Substitutions in a nanobody against a DUF6922 protein

A tryptophan sits among leucines and positively charged side chains at a mostly helical site on the target, a DUF6922 domain-containing protein from the Parcubacteria group. The binder is a 125-residue nanobody. Every structure and outcome here is computed from a modelled interface, not measured.

Target sequence: MNTNEKGSLPEIFRPILWSYRFEDMDIKKHKQAIIIQAINYGTLEHWRWIDRTYGREEIRKVMQEISSTTLRAHVKKLAFLLFGLAGQQRT

Starting nanobody: QVQLVESGGGVVQTGDSLMLSCTVSGHSISDVAVGWFRQTPRKQREFVAAIIVAFDLTIYGNSVKGRFTVSRDNAKNMVYLRMNSLKPEDTAVYFCAVKLDPLRFDDDPSDFDYWGQGTQVTVSS

Co-folded model of the target and the binder:
Amino acid sequence: MNTNEKGSLPEIFRPILWSYRFEDMDIKKHKQAIIIQAINYGTLEHWRWIDRTYGREEIRKVMQEISSTTLRAHVKKLAFLLFGLAGQQRT
Amino acid sequence: QVQLVESGGGVVQTGDSLMLSCTVSGHSISDVAVGWFRQTPRKQREFVAAIIVAFDLTIYGNSVKGRFTVSRDNAKNMVYLRMNSLKPEDTAVYFCAVKLDPLRFDDDPSDFDYWGQGTQVTVSS
């Protein structure tokens, strides 16, 4: 898969960003939306891309800022294991 | 179609180490979760350890954490379980298993798609 330019969001993200105007998405500005949509609706390739692009620390920060109900149930276990949020969030 | 073959089982003494191998055919381990489970006659299969190769993520059951280590060799499409400080309660048939969708990983044996035939590990006093 090719990236178009430094900072360009790959076309594989278009289908999982259906509620956004894809052409307006910015990897830095819209980091939280991109991460949440990749985790909730992405394939292994989406998860690889966010891991490589943002790194575990940045993804962990996003995970800490969102409500636990933002993530779909079936992805929570791996998301918490991989990005450092084993167990439940505090309210 | 995915096939798995375990090897390296045997009879050892308490305190010994042993390494099991899992040869995976028909799918790249890079794209899957590979788990190790064990079973004794009176119990359901117990989760031992897993690796999700895409992320270098290893997961261990509480009873083996600190004693067992999972590793892989992508070129050979193999996963290994190194078992240190073995105890009699580690005696079991050990299985490797593949889950094709690693994003839905759970340590429940019913969630794994393909299984090996198992290899016996017996730990004597």

Numbering is sequential along each chain, with no antibody scheme. The tryptophan is target W47, and the nanobody's CDR2 and CDR3 loops cover it and the nearby leucines, while CDR1 meets target R48. Each design is built on and compared with the reference, the best sequence so far.

1. R104->F in the binder is expected to lower affinity for the target. This CDR3 arginine rests against target H74, and phenylalanine does too, so the contacts do not explain the loss. The substitution is dropped.

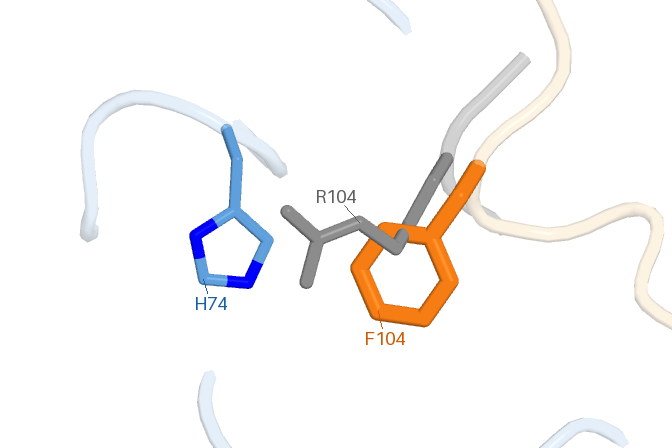
R104->F beside target H74, with the old side chain gray, the new one orange and target residues blue. The close-ups each come from a single predicted structure, whose polar contacts are dashed; only those that persist from model to model count as bonds in the text.

2. S30->E: predicted binding improves over the reference. This CDR1 position keeps its backbone hydrogen bond to target R48, while binder A54 loses touch with target L44. No new salt bridge appears, but a negative charge near the arginine may help. This design becomes the reference.

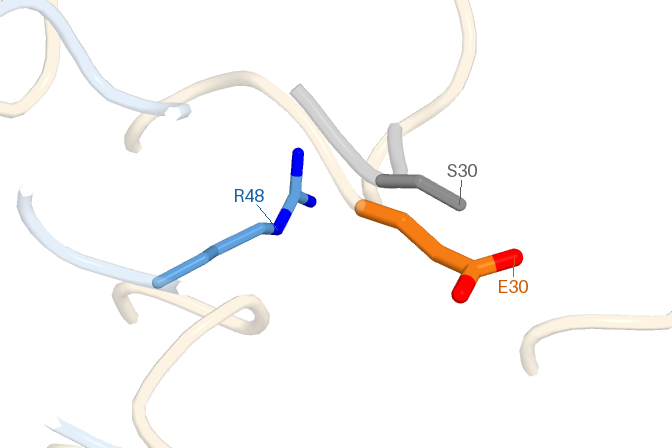
S30->E beside target R48.

3. By the model's reckoning, the D31->H + T58->N variant is a weaker binder than the reference. In CDR1, D31 forms a salt bridge with target R48, whereas histidine only grazes target L44. Position 58 in CDR2 makes no lasting contact either way. Binder E30 loses its hydrogen bond and P102 leaves target L44, though binder A54 and F105 gain contacts. The broken bridge is a plausible cause, but is not tested alone. Neither substitution is kept.

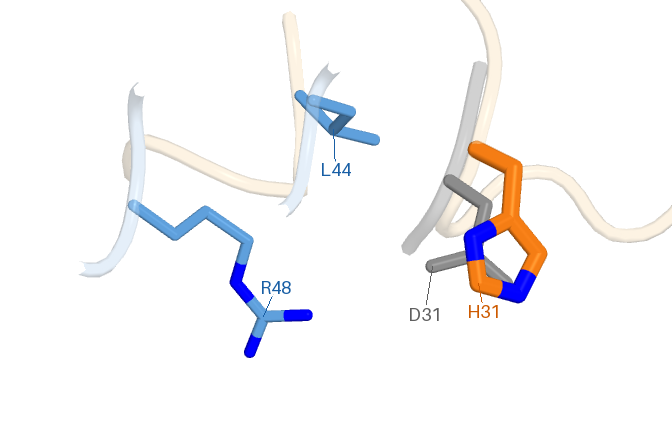
D31->H with target L44 and R48.

4. For the D111->E variant, predicted binding is about unchanged. Neither acid holds a contact with the target from this CDR3 position, and the charge stays the same. Binder A54 returns to target L44 without evident benefit. The reference stands.

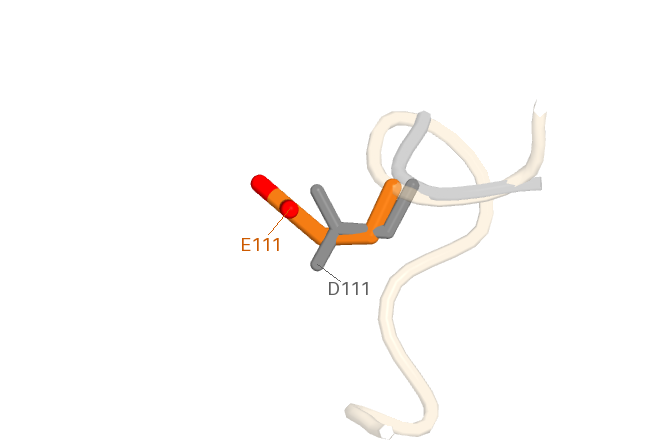
D111->E, with no target residue close enough to draw.

5. L103->H in the binder is expected to lower affinity sharply. In CDR3, L103 lies against target T43, L44 and W47; with histidine, the model cannot place the nanobody reliably. A polar ring probably suits this greasy surface poorly, and leucine stays.

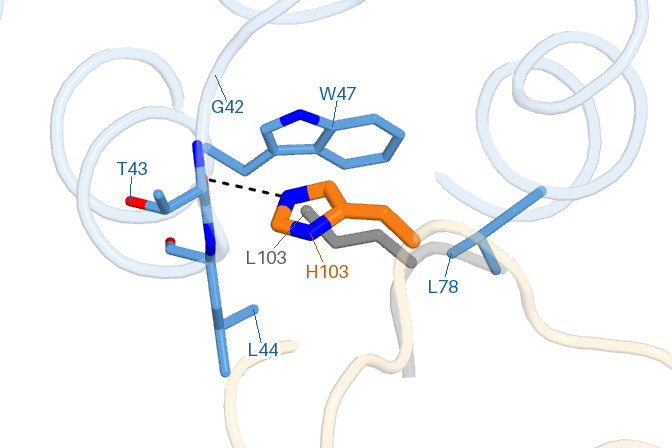
L103->H among target G42, T43, L44, W47 and L78.

6. P102->E + D106->N: predicted binding falls far below the reference. Both are CDR3 positions, with P102 touching target L44 and D106 forming a salt bridge to target K77. The variant has no trustworthy bound structure. Placing a charge by a leucine or neutralizing the lysine's partner could each be costly. Both are discarded.

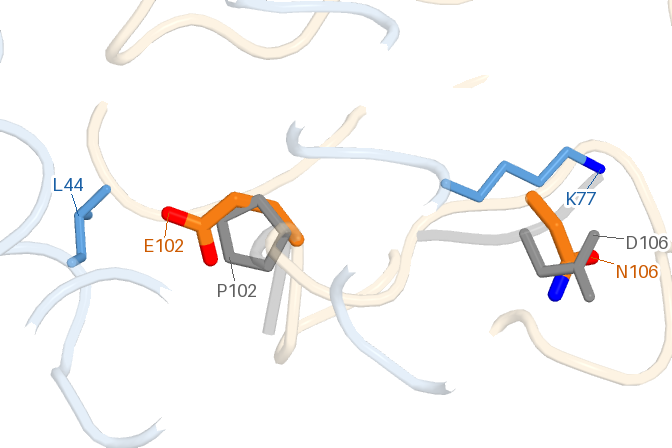
P102->E + D106->N with target L44 and K77.

7. The model rates the L103->I + D111->E variant a stronger binder than the reference. Isoleucine gives up target T43 but keeps L44 and W47, and E111 still holds no contact. Binder A54 gains target L44, and binder F105 gains target L81. Since D111->E alone changes little, isoleucine is the likelier source of the gain: unlike histidine it is nonpolar, and its branching may fit better than leucine's. Both substitutions enter the reference.

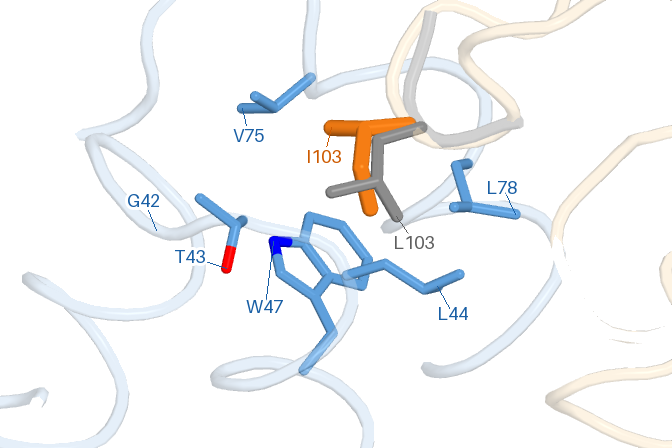
L103->I among target G42, T43, L44, W47, V75 and L78.

8. For the L57->M + P102->L variant, binding probably deteriorates greatly. In the reference, L57 of CDR2 leans on target L81 and P102 on target L44; the variant yields no dependable placement. Both replacements are nonpolar, so shape or the loss of proline's rigidity may matter, though this design cannot separate them. Neither is retained.

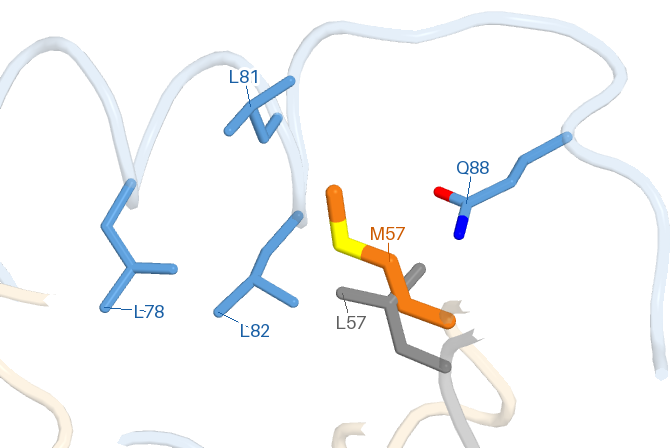
L57->M near target L78, L81, L82 and Q88.

9. A54->W in the binder is expected to reduce affinity severely. This CDR2 alanine sits against target L44, whereas tryptophan lies on target R48. Binder F55 now packs against target R56, and binder R104 hydrogen-bonds to target H74. Despite these additions, the large ring may disturb a close fit at L44. Alanine stays.

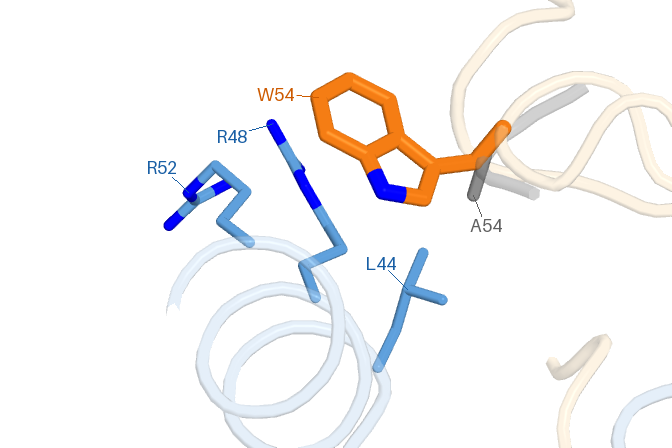
A54->W with target L44, R48 and R52.

10. D31->Q + P102->Y: modelled binding drops steeply against the reference, and no convincing complex emerges. Glutamine lacks the charge for D31's salt bridge to target R48, and tyrosine puts a bulky ring where proline meets target L44. Either could be responsible, and both are dropped.

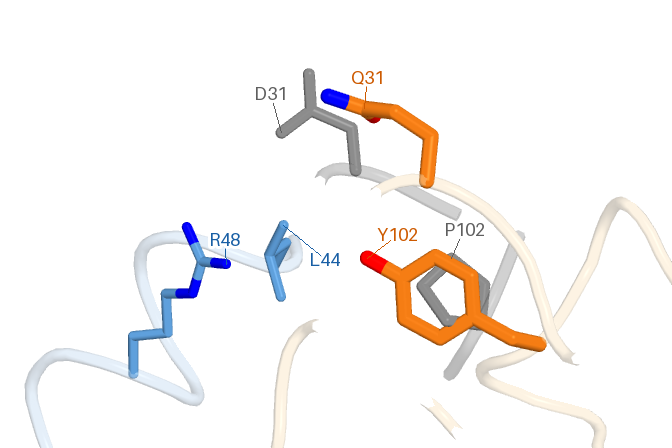
P102->Y + D31->Q with target L44 and R48.

11. By the model's reckoning, the D31->E + F55->I variant is a much weaker binder. F55 in CDR2 spans target L44, W47 and L82, and its backbone hydrogen-bonds to target R56. The variant's position on the target is uncertain. Isoleucine may not fill the ring's space, and glutamate, though still acidic, may be too long to copy D31's bridge to target R48. The reference keeps both residues.

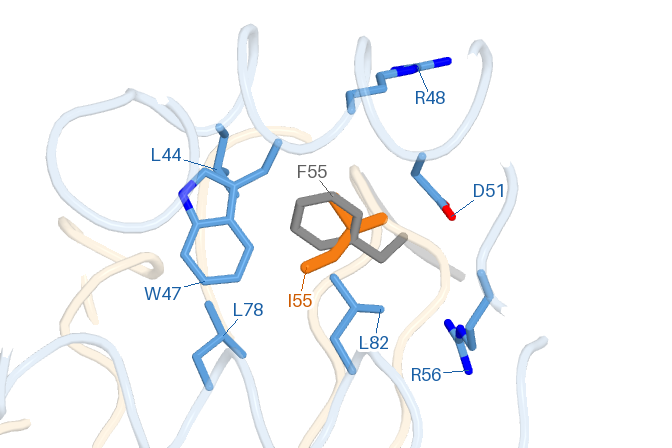
F55->I among target L44, W47, R48, D51, R56, L78 and L82.

12. For the E30->K + L57->M variant, predicted binding deteriorates heavily. Lysine loses the backbone hydrogen bond to target R48 and brings a like charge near it, which may repel. Methionine extends from target L81 to L78 and L82 as well. Neither substitution is carried forward.

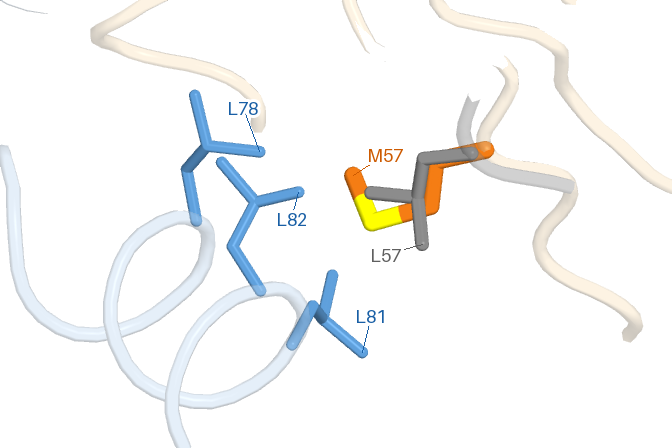
L57->M with target L78, L81 and L82.

13. L57->M alone is expected to lower affinity. Methionine adds target L82 to leucine's contact with target L81, but its flexible chain may fit less snugly. The loss is smaller than in designs 8 and 12, suggesting that P102->L and E30->K each add a penalty there. Leucine remains.

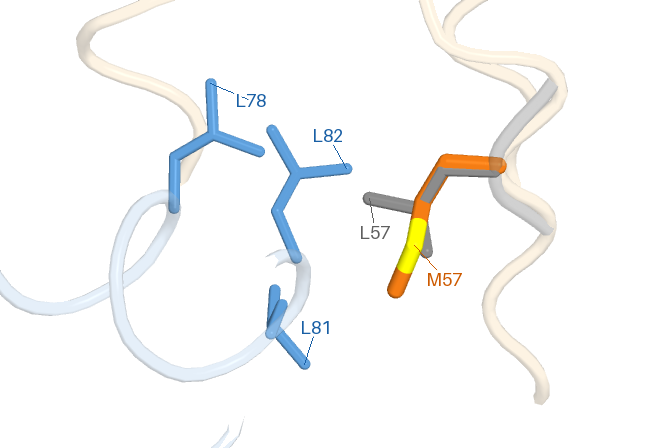
L57->M beside target L78, L81 and L82.

14. L57->F: predicted binding is far poorer than the reference's. The ring reaches target L78 and L82 as well as L81. Binder I52 gains target L78 and binder F55 gains target R48 and D51, but binder F105 loses target L81. As with methionine, wider contact brings no benefit, perhaps because leucine's compact shape fits best. The substitution is rejected.

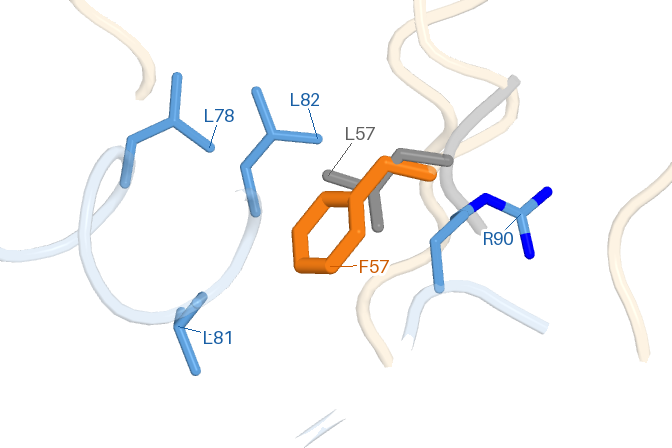
L57->F with target L78, L81, L82 and R90.

15. In the model, the V34->A + P109->D variant binds more weakly than the reference. Neither position, in CDR1 and CDR3 respectively, holds a target contact before or after. Binder F55 picks up target R48 and binder I103 picks up target T43, which does not explain the loss; the loops may be less well supported. Both are set aside.

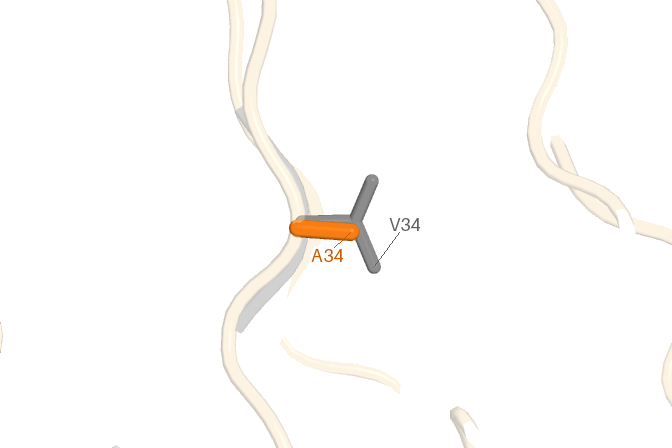
V34->A, with no target residue close enough to draw.

16. For the F105->W variant, binding to the target probably improves. In CDR3, phenylalanine touches target L81, and tryptophan covers both L78 and L81. The broader ring plausibly buries more of this leucine surface. This design becomes the reference.

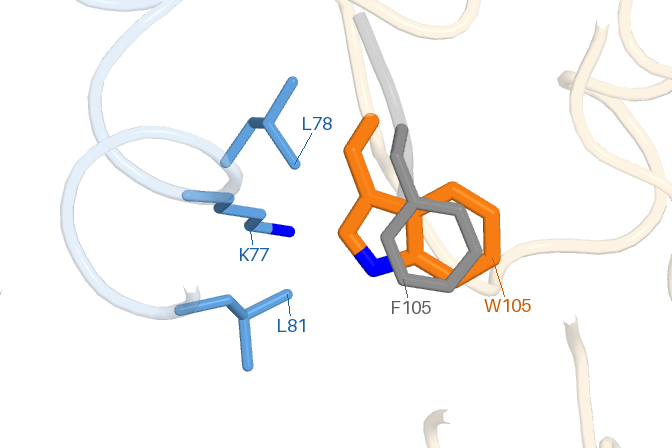
F105->W with target K77, L78 and L81.

The best design overall is design 16, carrying S30->E + L103->I + F105->W + D111->E. It is predicted to bind far better than the starting nanobody, and its interface is modelled with confidence.

Final nanobody: QVQLVESGGGVVQTGDSLMLSCTVSGHSIEDVAVGWFRQTPRKQREFVAAIIVAFDLTIYGNSVKGRFTVSRDNAKNMVYLRMNSLKPEDTAVYFCAVKLDPIRWDDDPSEFDYWGQGTQVTVSS

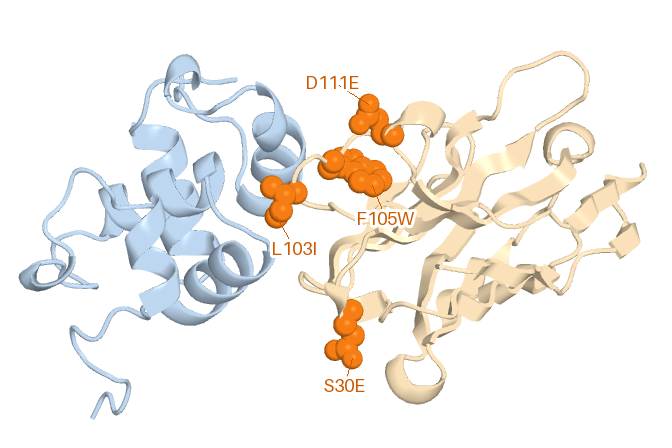
The final complex, with the target pale blue, the binder pale orange and side chains that differ from the start as orange spheres.

Against this target, the predictions favor a closely fitted nonpolar core flanked by acids. Around target L44 and W47, they prefer a small binder A54, a branched I103 and the original F55 and P102, although those last two are only changed in pairs. On the target's L78, L81 and L82 patch, they prefer a broad W105 beside a compact L57. Binder E30 and D31 suit target R48, binder D106 pairs with target K77, and arginine is favored over phenylalanine at binder 104, next to target H74.

The predictions argue against bulk at binder 54, methionine or phenylalanine at 57, and histidine at 103. Less directly, they warn against replacing P102, putting a positive charge at 30 or removing the acids that bridge to the target. Added contacts help only when the side chain appears to fit its place.